A minibinder on the surface of a bacterial response regulator receiver protein

The binder covered a patch of helices and loops on the target, a bacterial response regulator receiver protein, where aromatic and aliphatic side chains lay among amides and acids.

Target sequence: MGGVNFPVALKKSVFRNRKKKIHMRIMLVEDNDIFRETFKEELLGRLPSMIVKEAANGEEVIQKLNGFAPQIIFMDLNLPGENGFQLTQKIKAQFPNVRIALLTSFDFPECRQAAVQYGAERYFVKDSFSWDEIEEFIKGHSA

Starting binder sequence: MSPEKMAQAIKLLINVGAEYNPKLKEELEKELKEIEKKGDKEELKDYLEYVGKVVREEMEKNQ

Predicted complex (target, then binder):
Amino acid sequence: MGGVNFPVALKKSVFRNRKKKIHMRIMLVEDNDIFRETFKEELLGRLPSMIVKEAANGEEVIQKLNGFAPQIIFMDLNLPGENGFQLTQKIKAQFPNVRIALLTSFDFPECRQAAVQYGAERYFVKDSFSWDEIEEFIKGHSA
Amino acid sequence: MSPEKMAQAIKLLINVGAEYNPKLKEELEKELKEIEKKGDKEELKDYLEYVGKVVREEMEKNQ
């Protein structure tokens, strides 16, 4: 008869997860191929339902915006021939609901403060960001 | 930090400051060009620090 406690069944019941699919469209704007590919691979490894489109410069971003309609953009500040702050401002002016996080090599207090004024929601430094913070940003539209 | 990266950082900071005081852009970029011509990376490092301070001061005035 098995009068035994079934801790396995209790543990497994928490995996009856909500079938909540988050199919967010994410644009990753970065001219360094190695960093861009590595970041995309790790992101999809952690959040496999994301749809990621890449852009290496501002022209590619602008050309892809309407067709892809990203909900989130990760924007490098140091792009070829263009200032990522001004690109952020341009995008937010036309697509105010797109959420933009900066992802940059530069960690200056002045840049962090300016990011809010250009319309970026978050500022991530490539050498020190936390993947938990990245995931929180992606998932977190909490009240 | 490499001299190339320092110059990129200076240009980025100048553009940030120019949103608060547009008169800064022409003057600060002109000085950057002069420092780059000399090729002295220690002067470039000092200038990065100076530009950061100038931009911070402009941002504080306009808060």

The 63-residue minibinder met this surface with its first and third helices. Each candidate carried one edit and was compared with the reference, the best design so far. All structures and binding outcomes were computer predictions, and none was measured.

The first candidate carried G52H, in helix 3, where glycine only grazed the target's Glu110. Under this edit, the predicted interface became much stronger. His52 rested against the target's Phe108 and hydrogen-bonded to Glu110, while the binder's Asn15 and Val16 gained contacts. The ring probably filled vacant space while offering the acid a polar partner. This candidate became the reference.

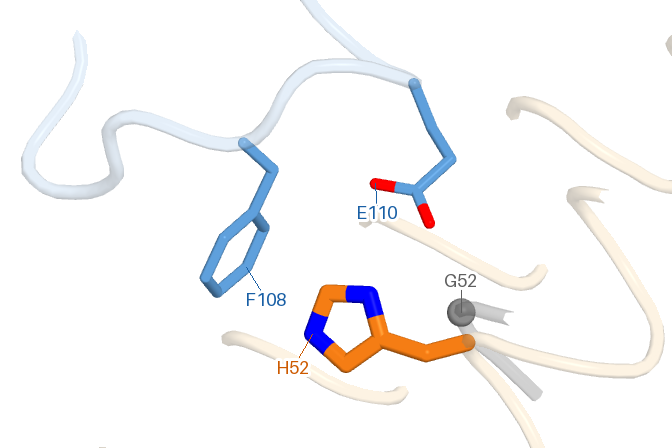
G52H beside the target's Phe108 and Glu110, with the old side chain gray, the new one orange and target residues blue. Here and below, any dashes link polar atoms that lie close in one sampled model; the description keeps to bonds found in a majority of the models.

Q63H altered the binder's last residue, a loop glutamine that brushed the target's Gln113. The predicted binding was about as tight as that of the reference, which was kept. His63 found no lasting partner, suggesting that this end of the chain contributed little.

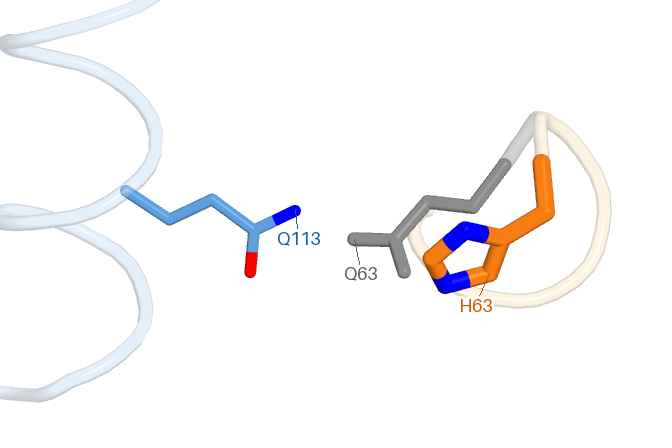
Q63H with the target's Gln113.

E19Q removed the charge from a helix 1 glutamate that lay against the target's Gln86 and Tyr118 and hydrogen-bonded to both. Predicted affinity improved. Gln19 kept the packing but hydrogen-bonded to the target's Asn83 instead. A neutral side chain may have been cheaper to withdraw from water at this uncharged site. The edit was carried forward.

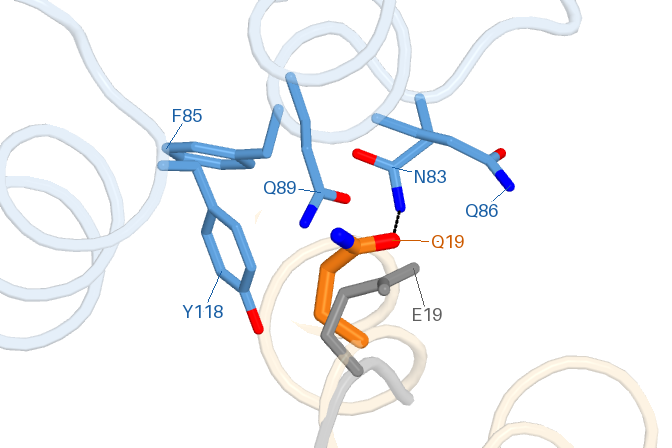
E19Q among the target's Asn83, Gln86 and Tyr118.

A9P replaced a helix 1 alanine nestled against the target's Phe106 and Phe108. The edit was expected to weaken the complex greatly and was dropped. The binder could no longer be placed reliably. Proline lacks a backbone amide hydrogen and probably distorted the helix where it approached the aromatic rings.

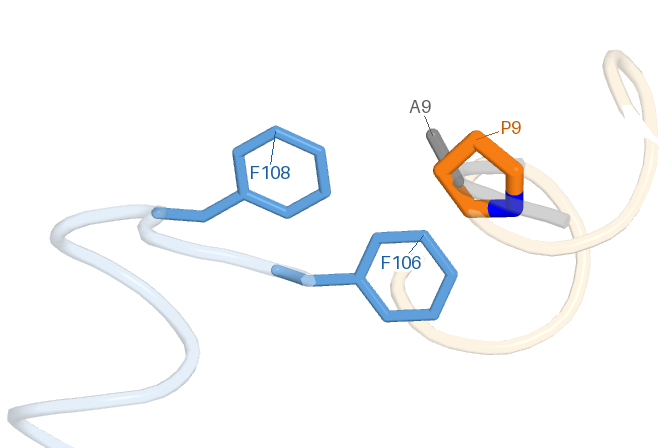
A9P with the target's Phe106 and Phe108.

A18R lengthened a helix 1 residue that had only glancing contact with the target's Asn83. Predicted affinity after the edit was sharply reduced, and the reference stood. Arg18 merely skimmed the target's Gln86, and the contacts did not explain so large a loss.

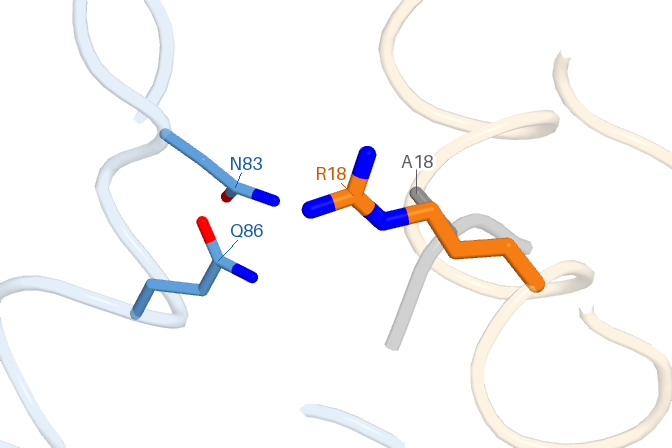
A18R near the target's Asn83 and Gln86.

L12D put an acid in helix 1 where leucine sat against the target's Leu77, Phe106 and Cys111. The modelled interface became much weaker, and the edit was discarded. Asp12 still touched Leu77 and hydrogen-bonded to the target's Asn78 and Ser105 backbone, but lost Phe106 and Cys111. These bonds, and a new salt bridge from the binder's Lys5 to the target's Asp127, apparently could not repay the cost of placing a charge in a hydrophobic site.

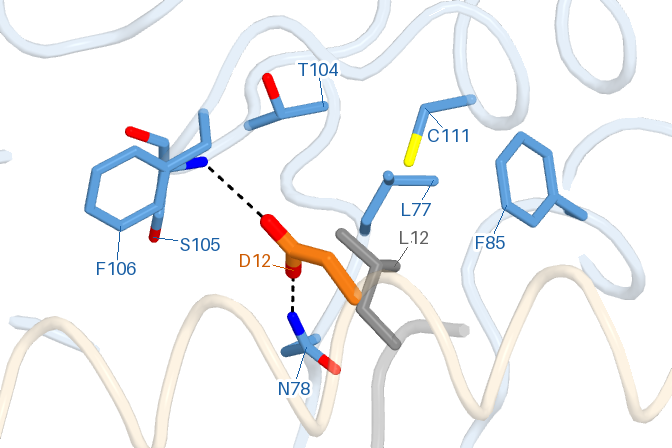
L12D with the target's Leu77, Asn78, Ser105, Phe106 and Cys111.

K5Y changed a lysine early in helix 1 that, in the reference, lightly touched the target's Ser105 and Phe106. This candidate was predicted to bind far more loosely and was set aside. Tyr5 only grazed Phe106, while the binder's Gln8 lost Phe106 and its Asn15 lost the target's Asn83. The bulky ring may have unsettled the helix along its length.

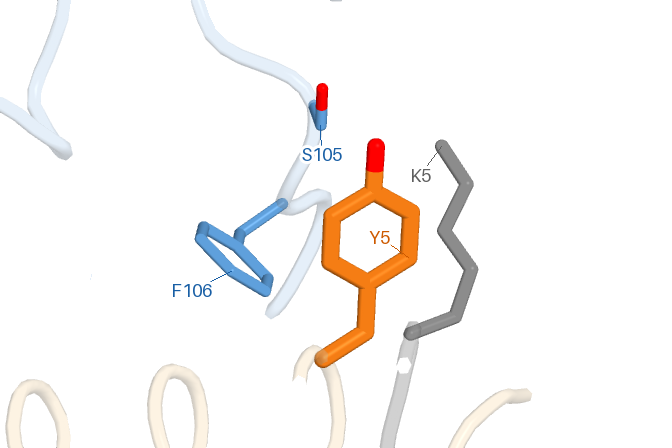
K5Y near the target's Ser105 and Phe106.

H52R exchanged the helix 3 histidine that packed against the target's Phe108 and hydrogen-bonded to Glu110. Predicted affinity was essentially unaltered, so histidine stayed. Arg52 lay against both residues and formed a salt bridge with Glu110. Elsewhere, the binder's Leu48 gained Phe108 while its Leu13 lost Phe108 and Glu110. Either histidine or arginine seemed able to cover the ring and partner the acid.

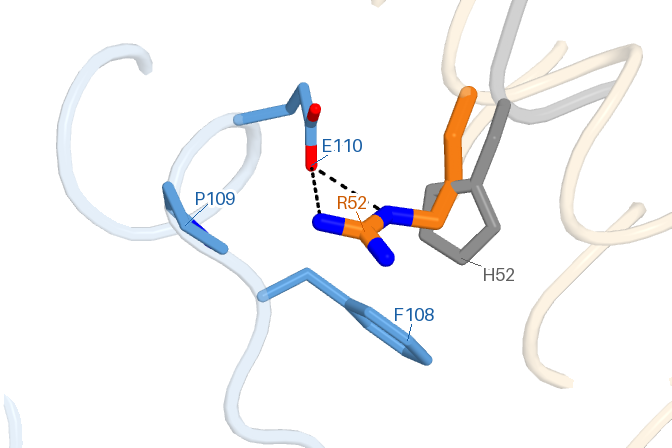
H52R with the target's Phe108, Pro109 and Glu110.

Y20R replaced a helix 1 tyrosine that leaned on the target's Gln117 and hydrogen-bonded to it. The complex was expected to be far weaker, and tyrosine was retained. Arg20 held no persistent contact, and the binder's Asn15 and Val16 lost the target's Asn83 and Cys111, respectively. A flexible, charged chain was probably a poor substitute for a flat ring.

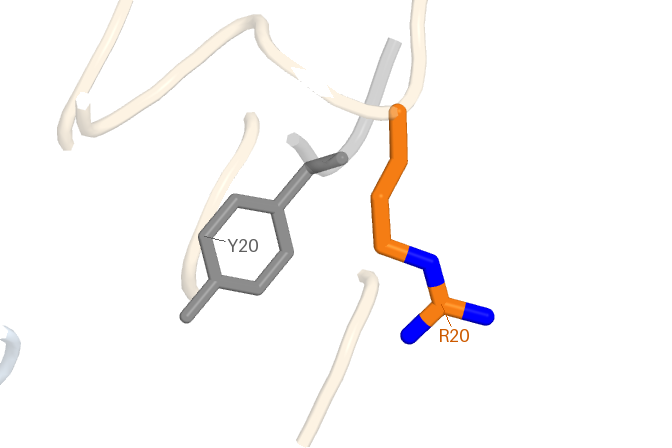
Y20R, with the old binder superimposed on the new pose and no target residue near enough to be drawn.

L13F enlarged a helix 1 leucine that touched the target's Phe108 and Glu110. Computed affinity after this edit fell steeply, and the reference was unchanged. No dependable binding arrangement emerged, so any explanation was tentative, but the rigid ring may have fitted less well than leucine.

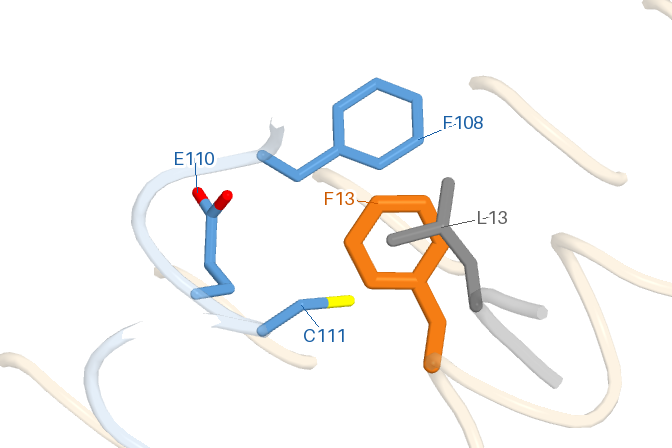
L13F with the target's Phe108, Glu110 and Cys111.

V55R introduced a positive charge in helix 3, where valine rested against the target's Glu110. Under this edit, the predicted interface became much weaker, and valine stayed. The binder adopted a different pose, with Arg55 just reaching the target's Glu41. Although its charge complemented Glu110, arginine was probably too long for the original space.

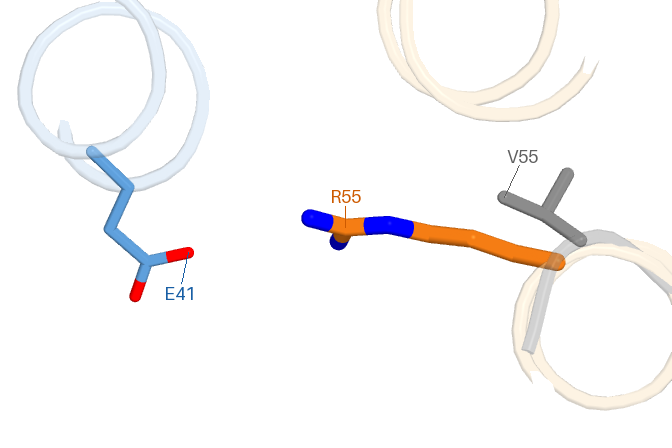
V55R near the target's Glu41, with the old binder superimposed on the new pose.

Q19M replaced the helix 1 glutamine that hydrogen-bonded to the target's Asn83 and lay against Gln86 and Tyr118. This candidate was predicted to bind more tightly. Met19 gave up the Asn83 bond but kept the packing, extended it to the target's Phe85 and made a backbone hydrogen bond with Tyr118. A flexible nonpolar chain probably suited the aromatic neighbours better than an amide or acid did. The candidate became the reference.

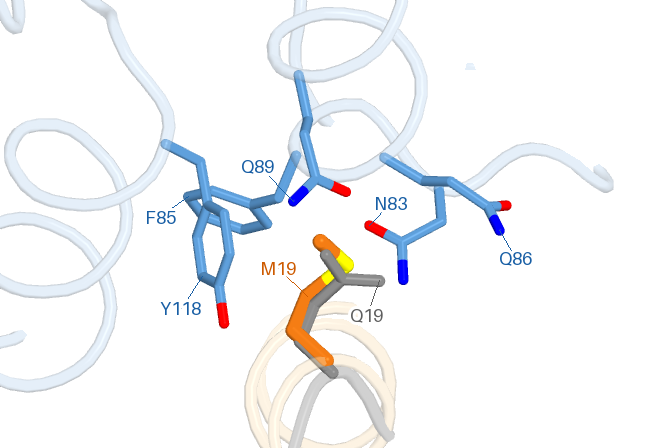
Q19M among the target's Asn83, Phe85, Gln86 and Tyr118.

Y20D returned to the helix 1 tyrosine, which now packed against the target's Tyr118 as well as packing and hydrogen-bonding with Gln117. Predicted affinity was compromised, and the edit was not kept. Asp20 scarcely reached Tyr118. Since side chains of either charge had lost these contacts, the missing ring was the likelier cause.

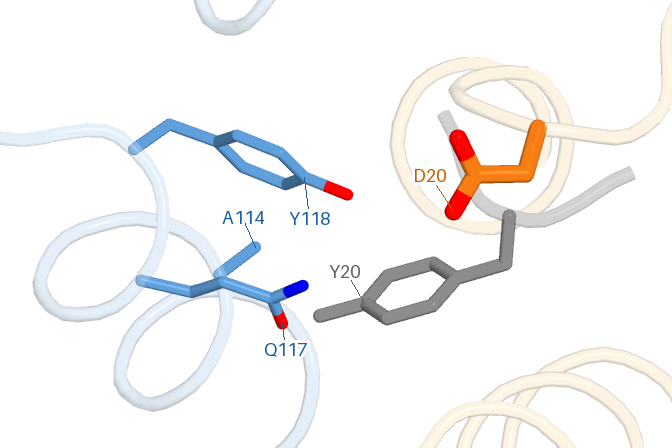
Y20D with the target's Ala114, Gln117 and Tyr118.

V55F placed an aromatic ring at the helix 3 valine that touched the target's Glu110. It was expected to weaken the complex severely and was discarded. Phe55 made no stable contact, and the binder's Tyr20 lost the target's Tyr118. Together with the arginine result, this pointed to a limit on size.

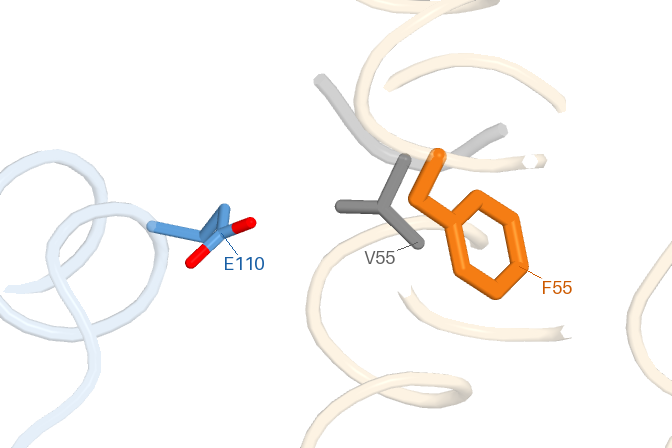
V55F with the target's Glu110.

L13F was tried again, now alongside the binder's Met19, with leucine still against the target's Phe108 and Glu110. Predicted affinity was reduced, though less steeply than before, and leucine stayed. Phe13 kept both partners, but the binder's His52 lost Phe108, and its Val16 and Val55 lost Glu110. The ring seemed to hold its place by crowding out its neighbours.

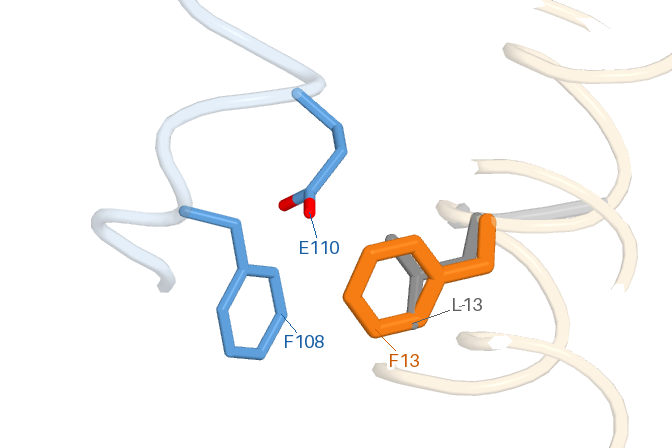
L13F with the target's Phe108 and Glu110.

N15Y replaced a helix 1 asparagine that hydrogen-bonded to the backbone of the target's Glu82 and met Asn83 through packing and a backbone hydrogen bond. The modelled interface became weaker, and the edit was dropped. Tyr15 lay against the target's Phe85 and Gln86, both of which the binder's Met19 lost. The edit apparently sacrificed hydrogen bonds to cover a surface that was already occupied.

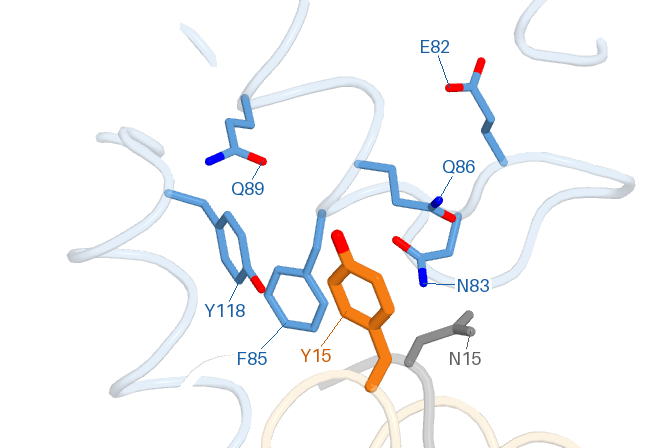
N15Y with the target's Glu82, Asn83, Phe85 and Gln86.

M19K put a positive charge at the helix 1 methionine that packed against the target's Phe85, Gln86 and Tyr118. This candidate was predicted to be far looser, and methionine was retained. Lys19 lay against the target's Gln117 and Tyr118, and the binder's Tyr20 lost its packing on both. The charged tip may have avoided Phe85 and displaced the tyrosine, consistent with the preference for uncharged residues here.

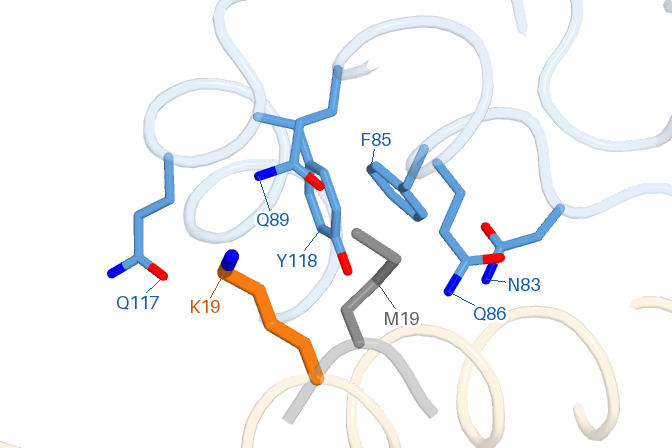
M19K with the target's Phe85, Gln86, Gln117 and Tyr118.

The best design overall carried G52H and E19M, the latter reached by way of glutamine. It was predicted to bind far better than the starting design, with a confidently modelled interface.

Final binder sequence: MSPEKMAQAIKLLINVGAMYNPKLKEELEKELKEIEKKGDKEELKDYLEYVHKVVREEMEKNQ

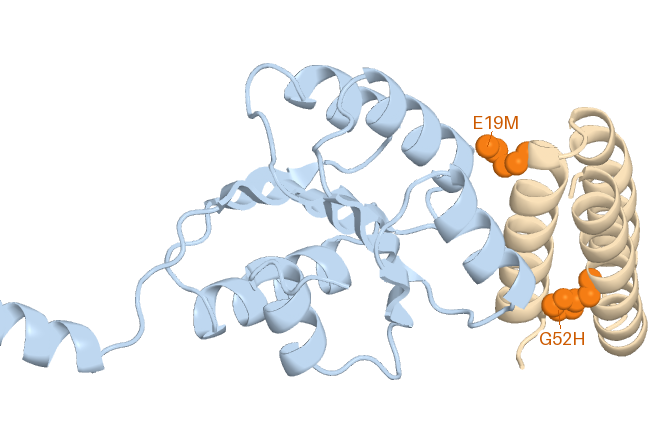
The final complex, with the target pale blue, the binder pale orange and the side chains that differ from the start as orange spheres.

The predictions favored an unbroken first helix laying nonpolar side chains across the target's Leu77, Phe85, Phe106, Phe108 and Cys111. The binder's Ala9, Leu12, Leu13 and Val16 supplied this face, although Val16 was never varied. Farther along, they favored a small amide at binder position 15 for the Glu82 and Asn83 loop, methionine at 19 against Phe85 and Tyr118, and tyrosine at 20 against Gln117. In helix 3, histidine or arginine at 52 bridged the target's Phe108 and Glu110, with compact Val55 alongside and the untested Arg56 forming a salt bridge to Glu110.

The predictions disfavored proline at binder position 9, an acid at 12, charged residues at 19 and 20, arginine at 18, aromatic rings at 5, 13 and 15, and bulky side chains at 55. They favored filling vacant space with matching chemistry while leaving neighbouring contacts in place.